# Mutating a nanobody against the phosphatase Wzb

The target was the low molecular weight protein-tyrosine-phosphatase Wzb from Exiguobacterium.

Target sequence: MSTRRVLFICTGNTCRSPMAMALLRSKVADQEFDVRSAGLRSMQGFDASENALQVLRERGIELEHYTQVFDDVLGRWSDIILTMTRQHKQEVGERYPELKERTFTLYEYVTGLERDINDPYGGSMNVYRQVRNELEPLVNRLVLKLTQNGNGRKTPDTRKLPKKQPKQTGE

Starting nanobody, numbered sequentially: EVQLVESGGGLVQAGGSLRLSCVASGIDVQSHELAWYRQPPGNERDWVATILLDIPDYADSVKGRFTVSRDNAKNTLYLQMNSLEPEDTATYYCWDYTSDIWGQGTLVTVSS

This is the structural model for those sequences.
């Protein structure tokens, strides 16, 4: 039972949370992580936004996704709940107080700062690219935090030398 | 292929200022966590500053004097160095956390 369960939450589960889910899935092993997403005010069974799918394809990621409604069953399934906004985090905790301790904004979890990832709905491809470009480095740091927590490794300290640094003395 | 090229180093008097640039190719800097490190003569590389999106972090020794920033349109990372001290003398490197690629470095010499 080493599989860790990650749930991304946004409002409709058509834009932000499917993109975050797809980005994380592309960077982690399926046998180590079960990554899902859901919406606080979604309807079941709809496709992700075409613009969200397109900006993922620009990264070589093909996502097959149908919207899910967030409920307490999905919440209890998860080991960690990562919301796109502070309002999402607050709403999860208000609906299901027992989930508060596992619920964070994505920003908070990886940076320690509370910030929102803005909704691209109704926007151009460029707006969706901006959201993807914002999500990518956050998800990259998330991978390190999850694999260190799940494998006993520490979160990387940016104040230290990288492990693949060319060695002058290590010859 | 990812490349990082630093520039802007040089000789400066104590109290002076320099701005370093790190031009990236093969990556979009807006999607990457980037850092500045420095290697003083005869010593190991020390972390200076990191930027994730628009969120900077700094080593205590440079807080208030150095500013890391980037220009996504120019695909460039910057380090603005003010109130330079002789102890800031080092080769400065940029580093991309995501690809684990280093630049070749730019030398900064601060004379007293």
């Amino acid at each position: 039972m080493s599989t860790r369960r990650v749930l991304f939450i946004c409002t409709g589960n058509t834009c932000r949370s499917p993109m975050a889910m797809a980005l994380l899935r592309s960077k982690v092993a399926d046998q180590e992580f079960d990554v899902r997403s859901a919406g606080l005010r979604s309807m079941q069974g709809f496709d992700a936004s075409e613009n969200a799918l397109q900006v993922l394809r620009e990264r070589g990621i093909e996502l097959e996704h149908y919207t899910q409604v967030f409920d307490d069953v999905l919440g209890r399934w998860s080991d960690i709940i990562l919301t796109m906004t502070r309002q999402h985090k607050q709403e999860v905790g208000e609906r299901y107080p027992e989930l508060k301790e596992r619920t964070f904004t994505l920003y908070e979890y990886v940076t320690g700062l509370e910030r929102d990832i803005n909704d691209p709905y109704g926007g151009s491809m460029n707006v969706y690219r901006q959201v993807r470009n914002e999500l990518e480095p956050l998800v990259n740091r998330l991978v390190l935090k999850l694999t260190q927590n799940g494998n006993g490794r520490k979160t990387p300290d940016t104040r230290k030398l990288p492990k693949k640094q060319p060695k002058q003395t290590g010859e | 292929e990812v490349q990082l090229v630093e520039s802007g180093g040089g000789l400066v008097q104590a109290g002076g200022s320099l701005r370093l640039s790190c031009v990236a190719s093969g990556i979009d800097v807006q999607s990457h966590e980037l850092a500045w490190y420095r290697q003083p003569p005869g010593n190991e590389r020390d972390w200076v500053a990191t930027i994730l999106l628009d969120i900077p972090d700094y080593a205590d020794s440079v807080k208030g004097r150095f500013t890391v920033s980037r220009d996504n349109a120019k695909n460039t990372l910057y380090l603005q160095m003010n109130s330079l001290e002789p102890e800031d003398t080092a080769t400065y490197y940029c580093w991309d956390y995501t690809s684990d690629i280093w630049g070749q470095g730019t030398l900064v010499t601060v004379s007293s």

All structures and binding effects described here were predicted by computation, not measured.

## Step 1: I55R

I55R was predicted to reduce binding. In the binder's CDR2, Ile55 had packed against the target's Tyr107, Thr111, Leu113 and Arg115. Arginine reached only Leu113 in a shifted pose, perhaps because its positive charge was unwelcome near Arg115.

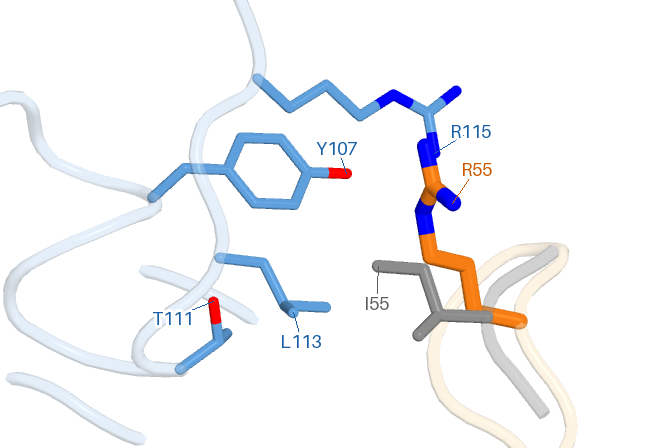
I55R near target Tyr107, Thr111, Leu113 and Arg115, with the old side chain gray, the new one orange and target residues blue. Only one of the repeated predictions is pictured each time, with dashes for its possible hydrogen bonds; the discussion ignores those that don't recur across predictions.

## Step 2: E33Y and W95L

This pair was a heavy loser for predicted binding. Glu33 in CDR1 had formed a salt bridge with target Arg141, while Trp95 in CDR3 had made no consistent contact. The variant could not be placed reliably. Losing the bridge was a plausible cause, but either mutation could have contributed.

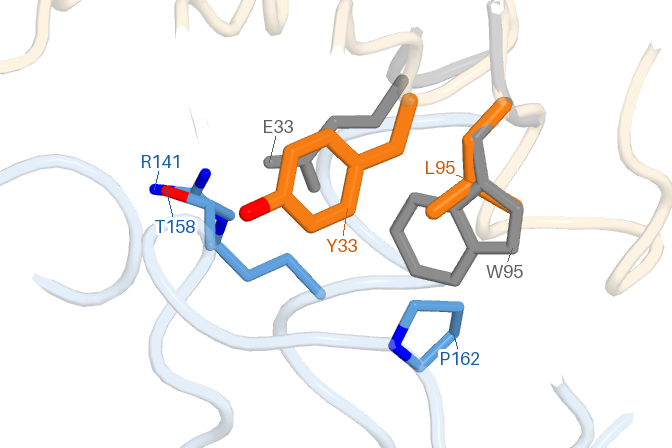
E33Y and W95L laid onto the earlier pose, with target Arg141, Thr158 and Pro162.

## Step 3: I55M

I55M was a predicted improvement. Methionine kept only target Leu113 and Arg115 from isoleucine's partners, but the pose moved, and the binder's Tyr97 and Thr98 gained packing against target Arg141 and Asn140, respectively. A flexible, uncharged side chain may have let CDR3 settle better. This became the best design so far.

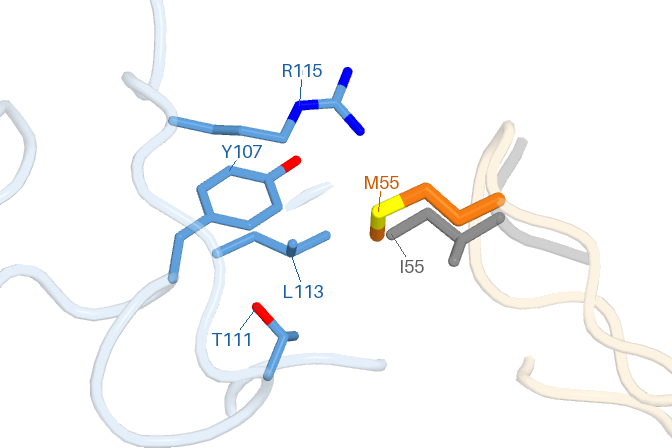
I55M beside target Tyr107, Thr111, Leu113 and Arg115.

## Step 4: E33L

With E33L, predicted binding went sharply downward. Leucine could not replace the salt bridge to target Arg141, and no dependable pose emerged. Made alone, this mutation pointed to the importance of the glutamate's charge.

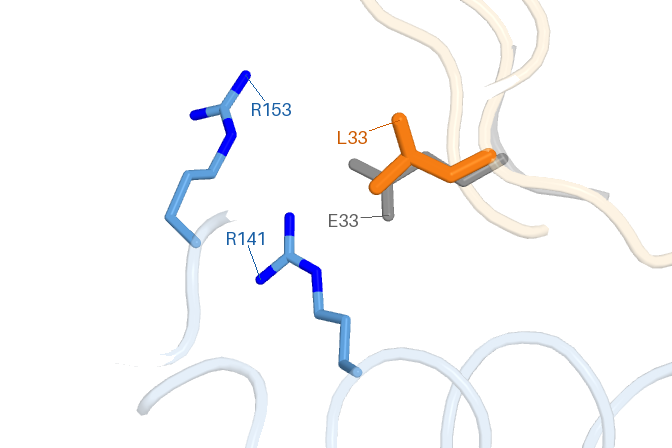
E33L laid onto the earlier pose, with target Arg141 and Arg153.

## Step 5: S31F

The prediction for S31F was much weaker binding. In CDR1, Ser31 had touched target Asn133 and Glu136, hydrogen bonding to the latter; phenylalanine kept only Asn133. The binder also lost Asp28's salt bridge to Arg59, Gln30's contact with Asn133 and Tyr97's with Arg141. The ring was probably too bulky here.

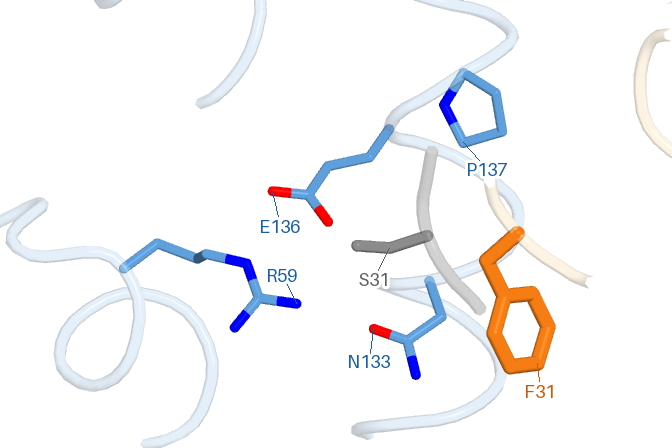
S31F among target Arg59, Asn133, Glu136 and Pro137.

## Step 6: D28G and L53D

These mutations lost badly in predicted binding, leaving the pose uncertain. Glycine removed CDR1's salt bridge to target Arg59. Aspartate put a charge where CDR2's Leu53 had nestled against target Tyr107, Glu134, Pro137 and Leu138, a largely nonpolar patch with an acid of its own. Either could explain the loss.

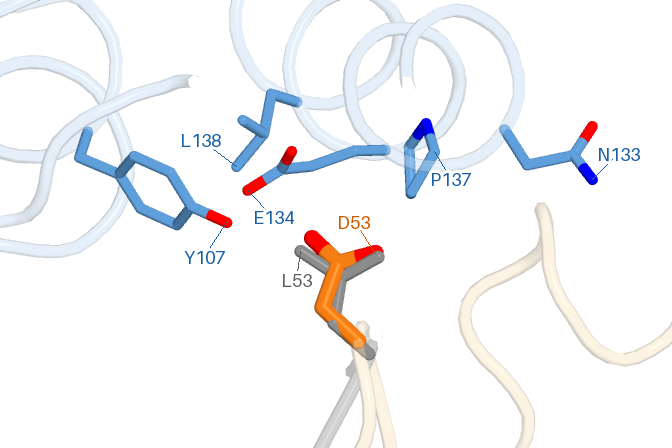
L53D laid onto the earlier pose, with target Tyr107, Glu134, Pro137 and Leu138.

## Step 7: S31L and Y97E

Together, S31L and Y97E were a predicted wash. Leu31 kept target Asn133 and traded Glu136 for a backbone hydrogen bond to Asn140. In CDR3, Glu97 kept target Leu144 and Lys154, exchanged Arg141 for Arg153, and hydrogen bonded to Lys154's backbone.

The shifted binder gained a salt bridge from Asp57 to Arg153, but lost Asp28's bridge, Gln30's packing and Thr98's hydrogen bond to Asn140. Gains and losses apparently balanced, and neither mutation was kept.

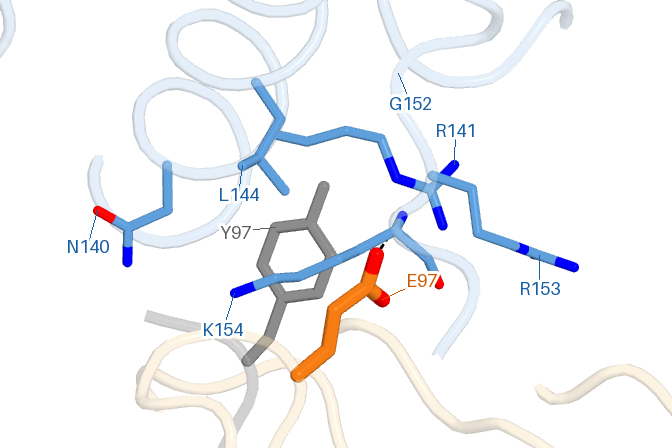
Y97E near target Arg141, Leu144, Arg153 and Lys154.

## Step 8: D54F

For D54F, the computed direction was steeply downward. Asp54 in CDR2 had formed a salt bridge with target Arg115. Phenylalanine packed against Arg115 and Tyr107, but the pose moved and the binder's Met55 lost touch with Arg115. Aromatic packing seemed a poor substitute for the charge pair.

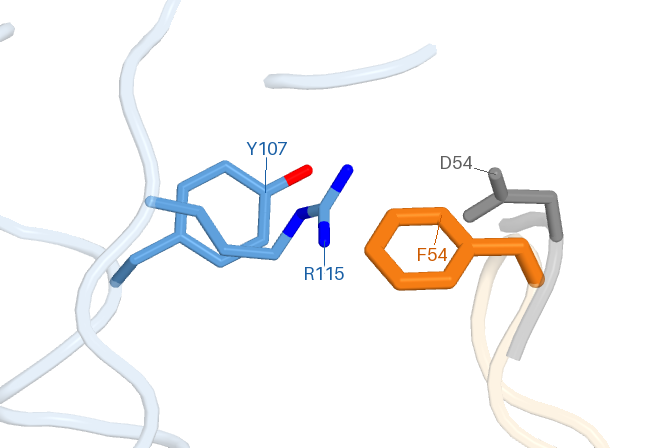
D54F beside target Tyr107 and Arg115.

## Step 9: L53I and T98L

L53I with T98L enhanced predicted binding. Ile53 kept leucine's partners, target Tyr107, Glu134, Pro137 and Leu138. In CDR3, Leu98 still packed against target Asn140, but replaced threonine's hydrogen bond to it with a backbone bond to Arg153.

As the pose adjusted, the binder's Ser31 gained a hydrogen bond to Arg59, and framework Arg45 left target Leu161. Neither mutation could be credited alone, and both entered the best design so far.

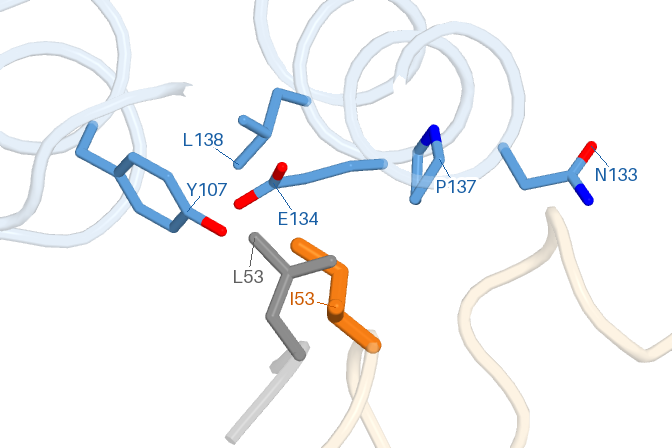
L53I against target Tyr107, Glu134, Pro137 and Leu138.

## Step 10: L98Q

L98Q was neutral for predicted binding. Glutamine restored a hydrogen bond to target Asn140 but gave up the backbone bond to Arg153, while the binder's Tyr97 gained contact with Asn140. This looked like an even trade, and leucine stayed.

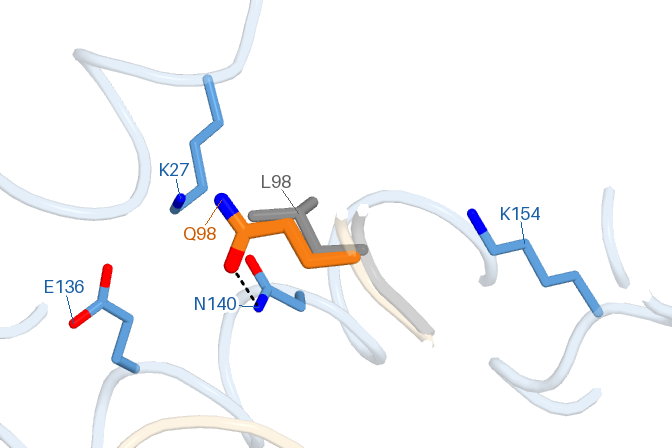
L98Q with the old binder laid onto the new pose, near target Lys27, Glu136, Asn140 and Lys154.

## Step 11: I53F

I53F was a severe predicted impairment, with no trustworthy pose. The patch around target Tyr107, Pro137 and Leu138 had accepted both leucine and isoleucine, so it probably lacked room for a rigid ring.

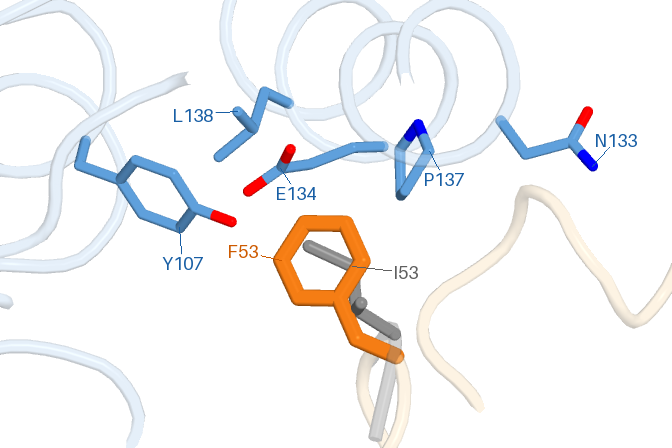
I53F near target Tyr107, Glu134, Pro137 and Leu138.

## Step 12: E33Y and Y97W

This pair sent predicted binding far downward. Glu33 had bridged to target Arg141, and Tyr97 had rested on Arg141, Leu144 and Thr155. The variant found no reliable placement, echoing the earlier replacements of Glu33, although tryptophan's share was unresolved.

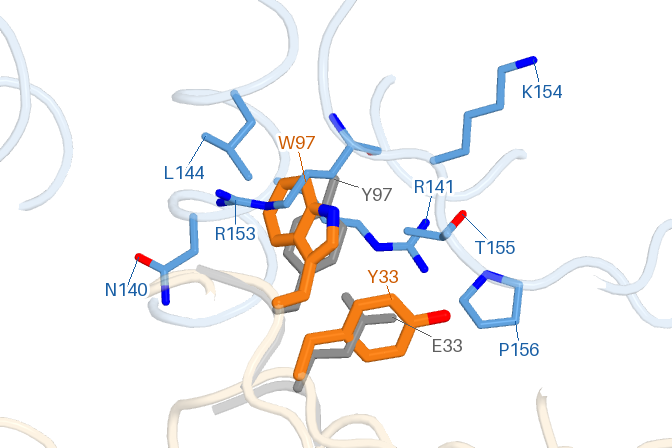
Y97W and E33Y laid onto the earlier pose, with target Arg141, Leu144 and Thr155.

## Step 13: L98F

The predicted call on L98F was stronger binding. Phenylalanine gave up the backbone bond to target Arg153, but extended its packing from Asn140 to Val143 and Leu144 in a shifted pose. Covering these nonpolar helix residues likely explained the gain. Phe98 joined the best design so far.

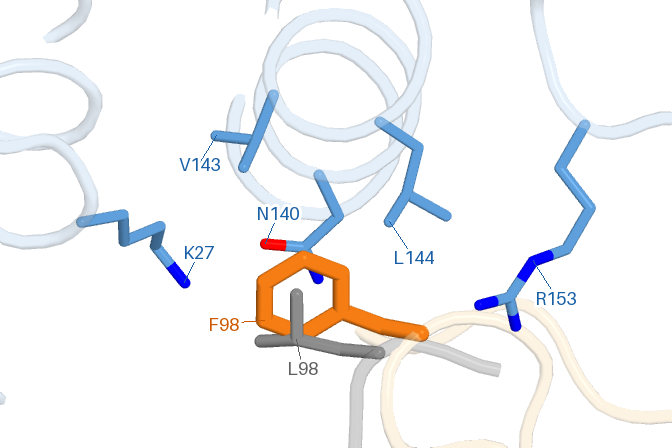
L98F against target Asn140, Val143 and Leu144.

## Step 14: Y97W

Y97W alone came out neutral in the prediction and was not kept. Tryptophan retained target Arg141 and Leu144 and added Asn140 and Leu161, but lost Thr155 and the backbone bond to Arg153. This tolerance suggested that E33Y had driven the loss in step 12, although position 98 had since changed.

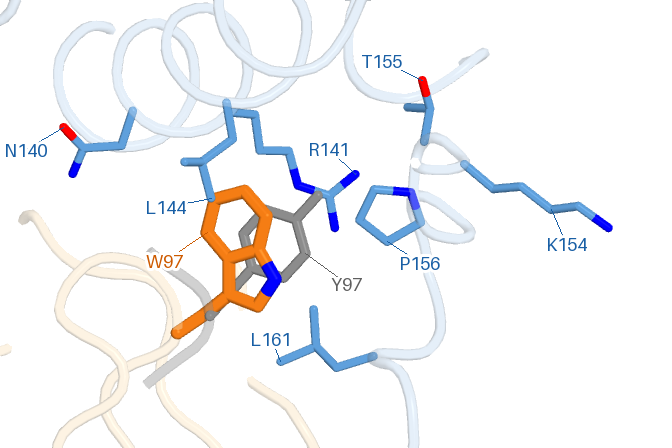
Y97W among target Asn140, Arg141, Leu144, Thr155 and Leu161.

## Step 15: Y97E

Y97E was another predicted wash, and tyrosine stayed. Glutamate kept only target Leu144, while the binder's Phe98 picked up target Lys27 as the pose moved. Tyrosine's other contacts seemed dispensable.

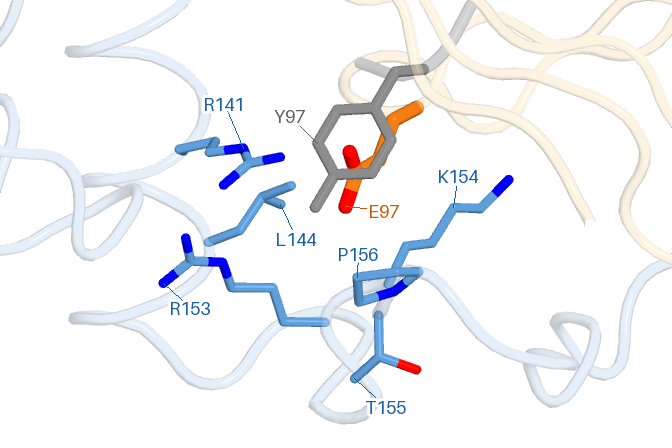
Y97E near target Arg141, Leu144, Arg153 and Thr155.

## Step 16: E33P and M55V

With these mutations, predicted binding fell steeply and the pose became uncertain. Proline removed the salt bridge to target Arg141 and constrained the backbone, while valine shortened the side chain that had lain against target Leu113 and Arg115. The result fitted a need for Glu33 but left valine's effect unknown.

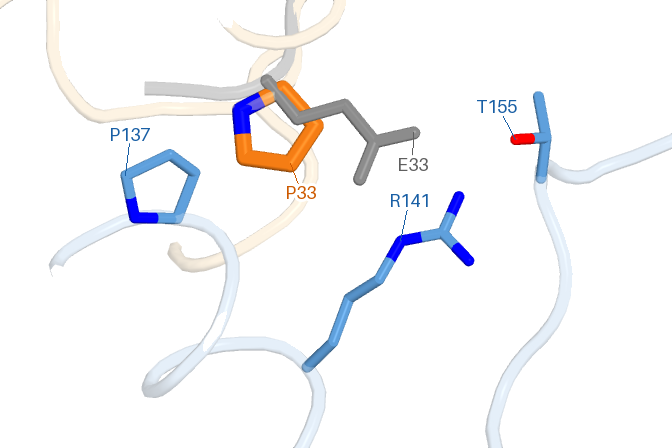
E33P laid onto the earlier pose, with target Pro137, Arg141 and Thr155.

## Step 17: Y97P

Y97P did essentially nothing to predicted binding and was not kept. Proline lost tyrosine's hold on target Arg141, Arg153 and Thr155 and only grazed Leu144 and Thr158, while the binder's Phe98 again reached Lys27. Even with so little contact, position 97 proved forgiving.

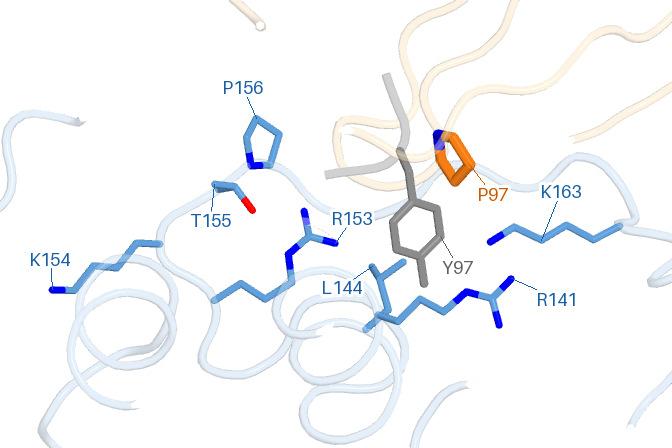
Y97P near target Arg141, Leu144, Arg153 and Thr155.

## The final design

The best design overall came from step 13 and carried L53I, I55M and T98F. Its predicted binding was far better than the starting nanobody's, and its interface was modelled with confidence.

Final sequence: EVQLVESGGGLVQAGGSLRLSCVASGIDVQSHELAWYRQPPGNERDWVATILIDMPDYADSVKGRFTVSRDNAKNTLYLQMNSLEPEDTATYYCWDYFSDIWGQGTLVTVSS

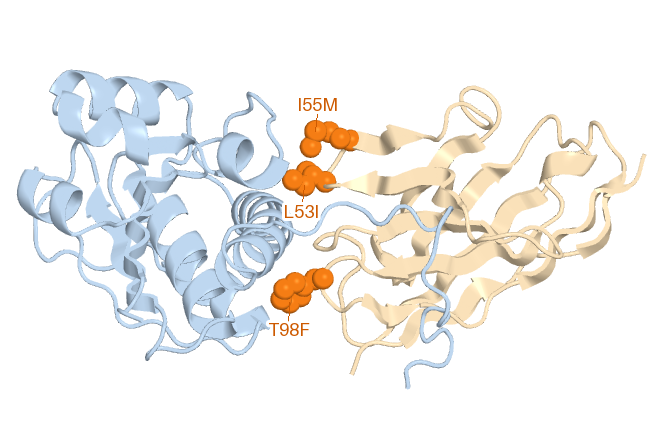
The final complex, with the target pale blue, the binder pale orange and the side chains that differ from the start as orange spheres.

## What this target wants from a binder

The predictions favored acidic side chains facing target arginines, particularly Glu33 at Arg141 and Asp54 at Arg115. Every variant replacing either fared far worse. Asp28's bridge to Arg59 also remained, though its value was never isolated.

They also favored nonpolar side chains sized to each site: isoleucine or leucine at 53 against target Tyr107, Pro137 and Leu138, methionine at 55 against Leu113 and Arg115, and phenylalanine at 98 over Asn140, Val143 and Leu144. Serine suited position 31, hydrogen bonding to target Arg59 and Glu136, while position 97 accepted very different residues without gain.

The predicted choices to avoid were removing the acids at 33 or 54, placing arginine at 55, and putting phenylalanine at 31 or 53.